Scientist: The target is a HutD-family protein from Alphaproteobacteria: MQIFRYADRSPMPWKNGQGTTTEIAAAPAGAGLEDFDWRLSIARMEADAPFSAFPGILRTLSVIEGSGLTLAVEGERPVTLDQDSAPHRFAADRPAEGRLLDGPVSNLNIMTRRTSCTHMMRRVRFQGELQVSVTGTLLVLCHTGGIGIGGASLGPLDCALIEDTEKAALHCSAASTVFLIDIFRD

The starting binder is a nanobody: DVQLVESGGGLVQPGGSLRLSCAASGRTFSTYAMGWFRQAPGKEREFVVAISRSGGTADAVSLEGRFTISRDNAKNTVYLQINSLRPEDTAVYYCASSKRDFDVVDDNGGFADYWGQGTLVTVSS

The two are predicted to dock like this:
Amino acid sequence: MQIFRYADRSPMPWKNGQGTTTEIAAAPAGAGLEDFDWRLSIARMEADAPFSAFPGILRTLSVIEGSGLTLAVEGERPVTLDQDSAPHRFAADRPAEGRLLDGPVSNLNIMTRRTSCTHMMRRVRFQGELQVSVTGTLLVLCHTGGIGIGGASLGPLDCALIEDTEKAALHCSAASTVFLIDIFRD
Amino acid sequence: DVQLVESGGGLVQPGGSLRLSCAASGRTFSTYAMGWFRQAPGKEREFVVAISRSGGTADAVSLEGRFTISRDNAKNTVYLQINSLRPEDTAVYYCASSKRDFDVVDDNGGFADYWGQGTLVTVSS
Repeated sequence: MQIFRYADRSPMPWKNGQGTTTEIAAAPAGAGLEDFDWRLSIARMEADAPFSAFPGILRTLSVIEGSGLTLAVEGERPVTLDQDSAPHRFAADRPAEGRLLDGPVSNLNIMTRRTSCTHMMRRVRFQGELQVSVTGTLLVLCHTGGIGIGGASLGPLDCALIEDTEKAALHCSAASTVFLIDIFRD
Repeated sequence: DVQLVESGGGLVQPGGSLRLSCAASGRTFSTYAMGWFRQAPGKEREFVVAISRSGGTADAVSLEGRFTISRDNAKNTVYLQINSLRPEDTAVYYCASSKRDFDVVDDNGGFADYWGQGTLVTVSS
């Protein structure tokens, strides 16, 4: 199990100055934006902006901070997403733009290269114990509250990477929200 | 064999409430994690709520806390309370059980060892 702490991250400013992106984790090791198999990141949008296109990439986006945005992907109906919305899956190789509803937005993104793997992202609130099946790579990201896993504690925006096991046990004493991101080969 | 039979579905107006029941046959109900999933027309089955054997619960954040699970081990029954019903809650609701594991990631049947046949909830004005 690997732990990626919020305190250890450095945001990367966009060229246009309208936001930042922070990488949480990616594979394979040393991969850049052109050759990752999968990438988990947080984008902070300060203004309405087009989304970068990523050939061959499937993307899922969840709003984690702010009032939300309207996402317009070419060939799909526009959707309005906020912190209570389900994670939204879309083809990252189509033109897309985000329009902020009211002020800056932070969003969590999982991207997978279709030729290598796919993903499922879920946002779950729980209290007590939660058992999760692991069929490939599981990313566990704490959104609110605090989560125990494998003897470690995750605070907000801390992430655990789990693989080479069939199950993971999570626990919390107070209601907490978590992103469960399953990455698997077809 | 364990059998799960859902009941309590029907036609409801927006803003209403509904309680679904899932009766389980079998000797080991208290050792199972129990959950509810739903499938709306033309959509994939999705996770709604679950309860562990120790009473811990999990629910999908997108459902805004409107769905509450409870269990009665003496009656071998799990319940789903649905409040503030909306038209988008129209779906077939499935009860599910797992011997030791609760898996929110597999919406095509990998979560549960046993599934009910489903009960239809229709929300219309």

How does it sit?

Colleague: It has no dependable placement on the target. All structures and binding changes here are computed, reflecting a model's assessment of each variant's interface rather than measurements. Numbering runs sequentially along each chain, with no antibody scheme.

Scientist: What does swapping the binder's Thr57 to Asp in CDR2 do?

Colleague: It scores below the start. Neither version settles into a reliable pose, so contacts cannot explain why.

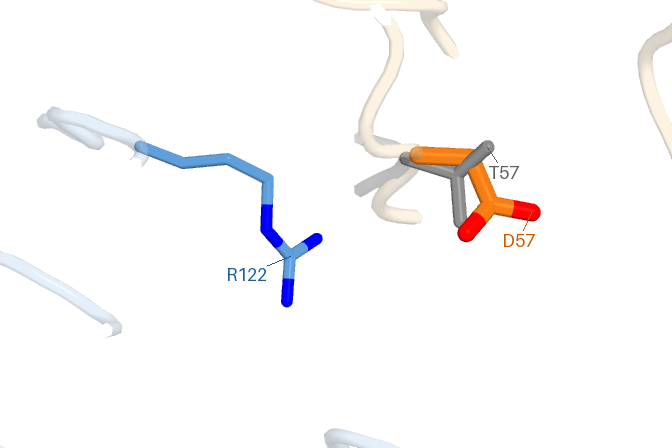
Thr57 to Asp near target Arg122, with the old binder laid onto the new pose, the old side chain gray, the new one orange and target residues blue. Throughout, dashed lines are the polar contacts of just the one model drawn; the description keeps to bonds found in a majority of the models.

Scientist: And Arg100 to Gly with Phe102 to Ala, in CDR3?

Colleague: Predicted affinity is much higher, and this becomes the working design. A pose emerges, though Gly100 makes no lasting contact and Ala102 only grazes target Gln131. Shedding bulk may let the loop fit, but either swap could be responsible.

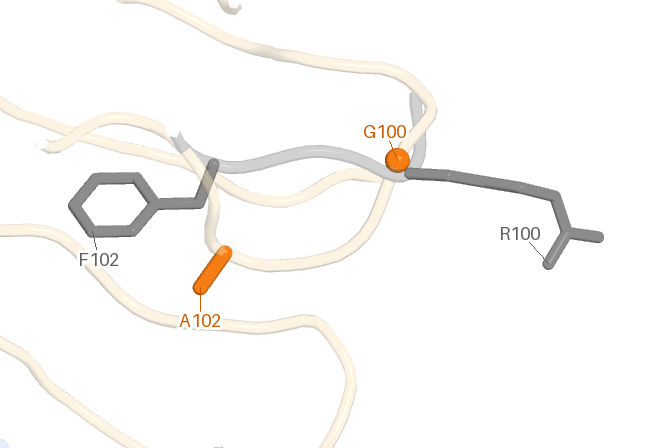
Arg100 to Gly and Phe102 to Ala, with the old binder laid onto the new pose and no target residue close enough to draw.

Scientist: What about Asp103 to Glu and Phe111 to Tyr, also in CDR3?

Colleague: They are predicted to impair binding. Residue 103 moves from target Gln131 to Glu129, possibly an awkward meeting of acids. Residue 111 leaves target Ser133 for Gln131, Val132 and Lys167, hydrogen bonding to the lysine's backbone. Meanwhile, binder Val61 loses target Thr177.

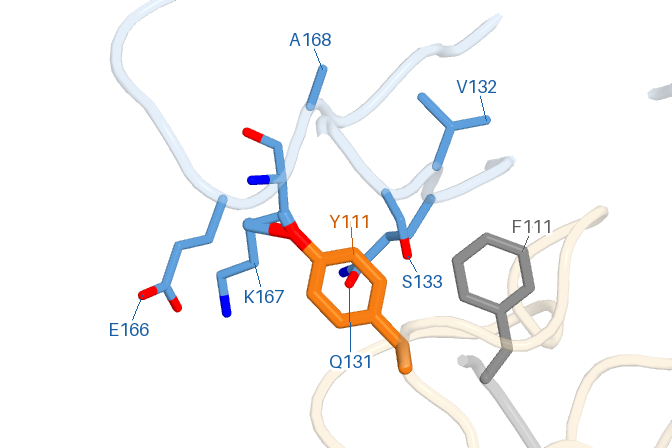
Phe111 to Tyr, with target Gln131, Val132, Ser133 and Lys167.

Scientist: Suppose Ala58 goes to Met in CDR2, with Asp103 to Leu?

Colleague: That scores far below the working design, and the pose becomes uncertain. Ala58 lightly touches target Val124, Arg125, Phe126 and Leu130, while Asp103 rests against Gln131. Methionine may crowd that patch, though the leucine could also contribute.

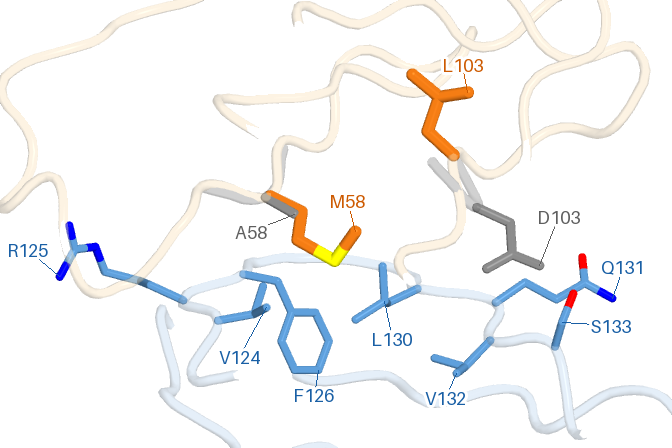
Ala58 to Met and Asp103 to Leu, laid onto the earlier pose near target Val124 to Phe126 and Leu130 to Ser133.

Scientist: And Ala58 to Ser alone?

Colleague: Predicted affinity is much lower. Serine lies against target Phe126, and binder Val104 gains contact with target Leu130, which hardly explains the drop. Perhaps a hydroxyl is poorly accommodated among these greasy side chains.

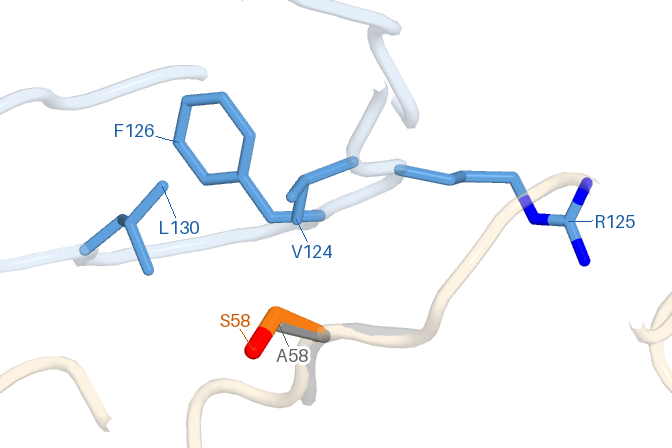
Ala58 to Ser, with target Val124, Arg125, Phe126 and Leu130.

Scientist: How about Thr57 to Val with Ala58 to Pro?

Colleague: The pair is predicted to impair binding severely, leaving no trustworthy pose. In the working design, Thr57 forms a backbone-to-backbone hydrogen bond with target Gln127. A rigid proline next door might distort that pairing, but valine's effect is not separated out.

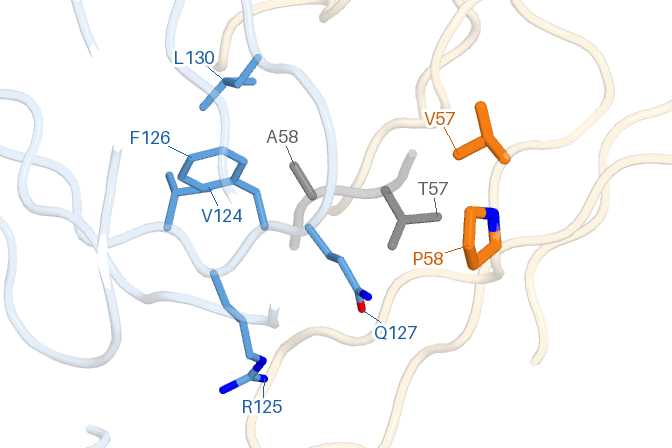
Thr57 to Val and Ala58 to Pro, laid onto the earlier pose near target Val124 to Gln127 and Leu130.

Scientist: What happens with Asp103 to Trp and Asp106 to Asn in CDR3?

Colleague: This variant scores above the working design and replaces it. Where Asp103 leans on target Gln131, Trp103 bonds backbone to backbone with Ser133. Asp106 sits near the like-charged target Asp182, whereas neutral Asn106 meets Met120 and Phe184. Binder Glu44 also gains a salt bridge to target Arg89, and binder Ser52 a hydrogen bond to target Glu129's backbone. Better strand pairing or less repulsion could account for the gain.

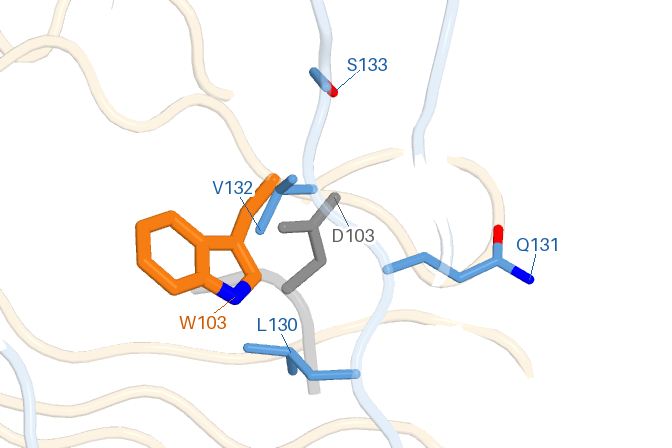
Asp103 to Trp, with target Leu130, Gln131, Val132 and Ser133.

Scientist: And Gly56 to Ser in CDR2?

Colleague: Predicted affinity is about the same, so Gly56 stays. Both residues merely brush target Gln127, Gly128 and Glu129. Binder Ser52, Trp103 and Val105 lose hydrogen bonds while binder Asp59 gains packing against target Arg125, so contacts shift with little net effect.

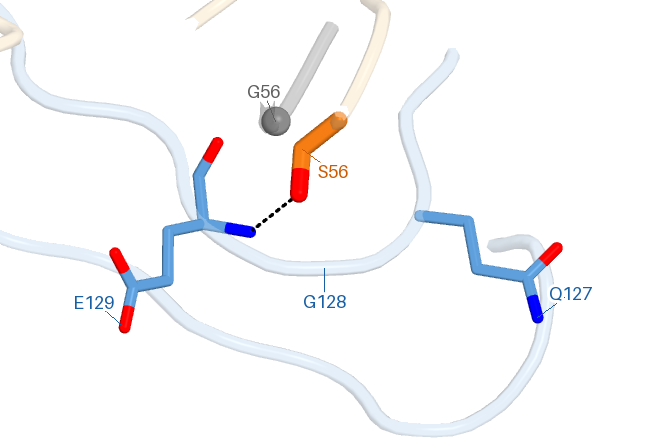
Gly56 to Ser, with target Gln127, Gly128 and Glu129.

Scientist: What of Ala58 to Val with Asn106 to Thr?

Colleague: It scores below the working design, in a different pose. Val58 presses against target Leu130 and Val132, and residue 106 leaves target Met120 and Phe184 for Phe126 and Gln127. Either branched side chain might fit the previous arrangement poorly.

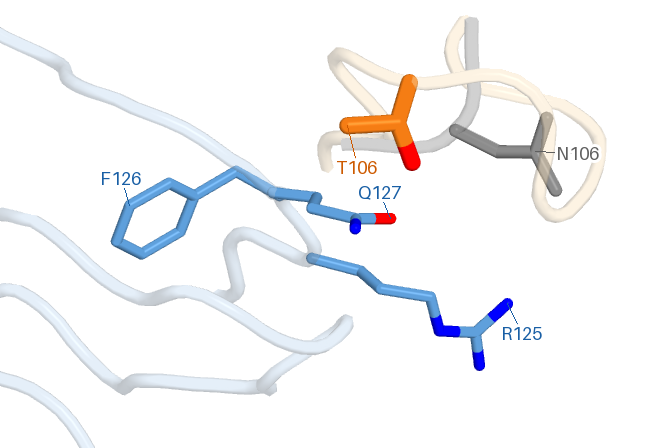
Asn106 to Thr near target Arg125, Phe126 and Gln127, with the old binder laid onto the new pose.

Scientist: And Thr57 to Pro with Asp59 to Glu, both in CDR2?

Colleague: Predicted affinity is far lower, with no reliable placement. Thr57 and Asp59 normally pair with the backbones of target Gln127 and Arg125, and Asp59 adds a salt bridge to that arginine. Proline has no amide hydrogen to donate, so it plausibly disrupts the pairing, though glutamate may contribute.

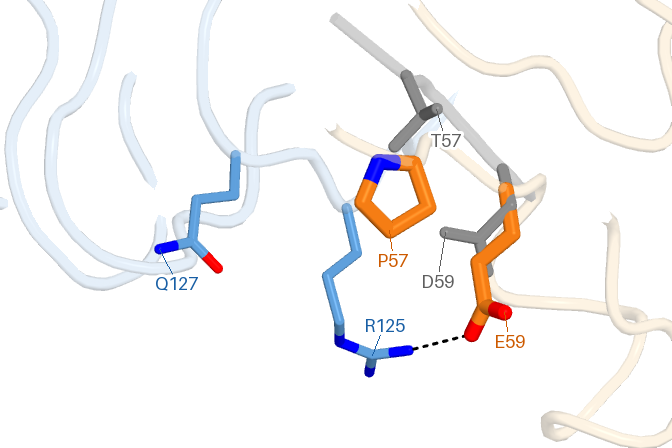
Thr57 to Pro and Asp59 to Glu, with target Arg125 and Gln127.

Scientist: How does Ser52 to Gly in CDR2 fare with Asn106 to Asp?

Colleague: It scores about level, and neither swap is kept. Gly52 gives up the hydrogen bond to target Glu129, Asp106 only skims target Met120 and Arg122, and binder Glu44 loses its salt bridge. These contacts seem dispensable, which casts doubt on charge removal at 106 as the source of the earlier gain.

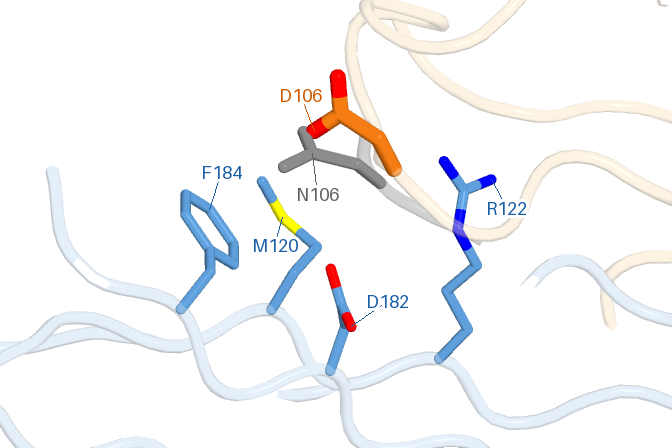
Asn106 to Asp, with target Met120, Arg122, Asp182 and Phe184.

Scientist: What about Val105 to Phe in CDR3?

Colleague: The swap is predicted to improve binding and joins the working design. Valine contacts target Arg122 and Leu180. Phenylalanine keeps the backbone hydrogen bond to Arg122 and the Leu180 contact, and reaches Val124, Leu130 and Val132 too. Its larger ring probably fills a hydrophobic patch that valine leaves partly uncovered.

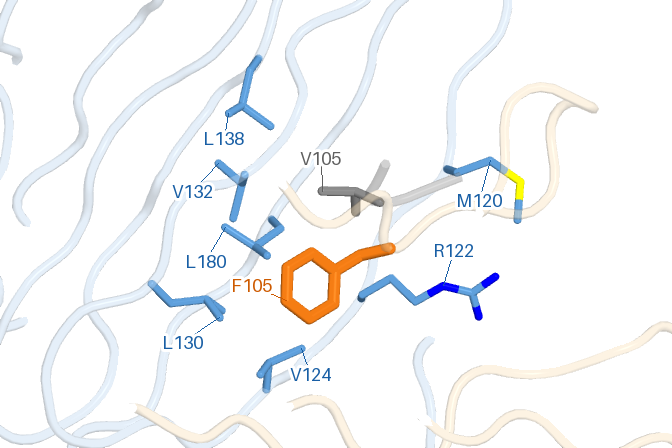
Val105 to Phe, with target Arg122, Val124, Leu130, Val132 and Leu180.

Scientist: And Gly56 to Ser together with Asp59 to Glu?

Colleague: Predicted affinity is lower. Ser56 hydrogen bonds to target Glu129's backbone, while binder Ser52 loses that bond and binder Thr57 loses its pairing with target Gln127. Glu59 keeps the backbone bond and salt bridge to target Arg125, but no longer packs against it. Together, the swaps may loosen CDR2's fit.

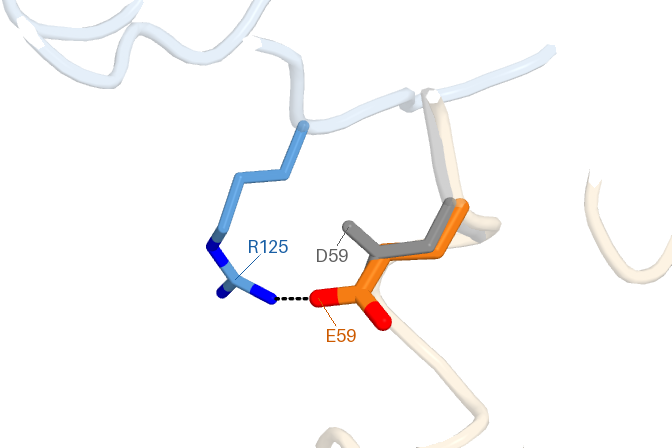
Asp59 to Glu, with target Arg125.

Scientist: What does Asn106 to Leu do by itself?

Colleague: It scores far below the working design. Asn106 now rests on target Asp182, whereas leucine lies against Arg122, bonding to it through its own backbone. Binder Ala102 loses target Lys167, and binder Ser52 and Trp103 lose their hydrogen bonds to target Glu129 and Ser133. A greasy side chain among charged neighbors may pull the loop out of position.

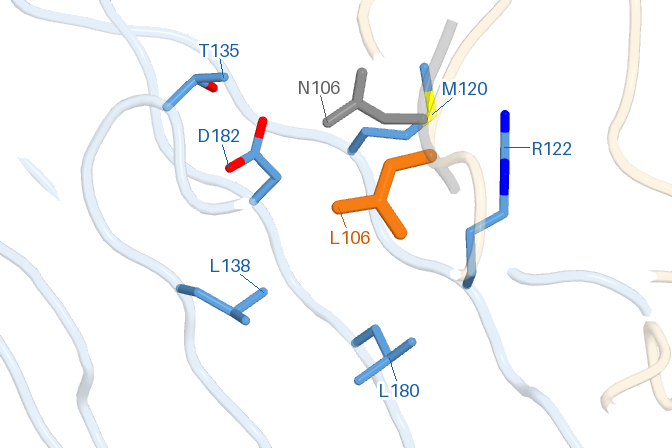
Asn106 to Leu, with target Met120, Arg122, Leu180 and Asp182.

Scientist: And Gly56 to Ser with Asn108 to Pro in CDR3?

Colleague: They are predicted to impair binding greatly. Ser56 settles against target Gly128 and Glu129, again taking over Ser52's hydrogen bond. Pro108 loses asparagine's contact with target Phe184. Since Ser56 alone is neutral in an earlier design, proline is the likelier cause, though that remains an inference.

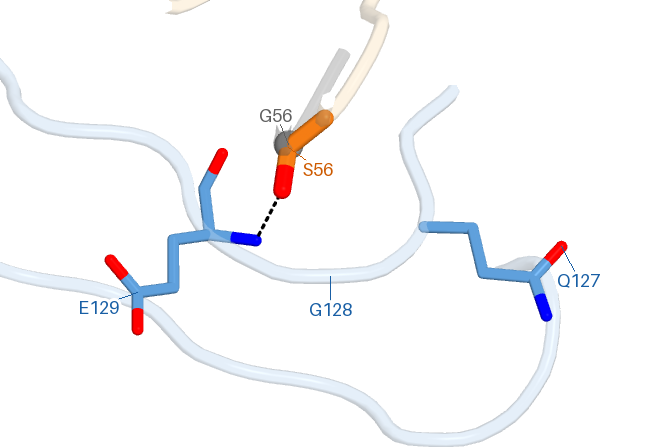
Gly56 to Ser, with target Gln127, Gly128 and Glu129.

Scientist: Which design comes out best overall?

Colleague: The one carrying Arg100 to Gly, Phe102 to Ala, Asp103 to Trp, Val105 to Phe and Asp106 to Asn. It scores far above the start, with a confidently predicted interface: DVQLVESGGGLVQPGGSLRLSCAASGRTFSTYAMGWFRQAPGKEREFVVAISRSGGTADAVSLEGRFTISRDNAKNTVYLQINSLRPEDTAVYYCASSKGDAWVFNDNGGFADYWGQGTLVTVSS

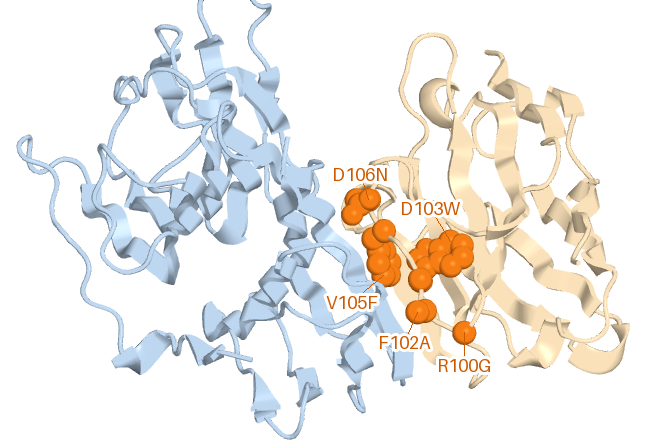
The final complex, with the target pale blue, the binder pale orange and side chains that differ from the start as orange spheres.

Scientist: So what does this target want from a binder?

Colleague: The predictions favor backbone pairing along its strands. Binder Thr57, Asp59 and framework Val61 pair with target Gln127, Arg125 and Arg123, while binder Trp103 pairs with target Gln131 and Ser133. They also favor an aromatic ring at binder 105, covering target Val124, Leu130, Val132 and Leu180. Binder Asp59 and Asp107 supply acids for target Arg125 and Arg122, and binder Asn108 rests on target Phe184.

Elsewhere on the binder, the models prefer small residues at 100 and 102, judged as a pair, alanine at 58, and asparagine or possibly aspartate at 106. Avoid serine at 58 and leucine at 106, each costly alone. Be wary of larger residues at 58, glutamate at 59 and proline at 57, 58 or 108, though that evidence comes only from combined swaps.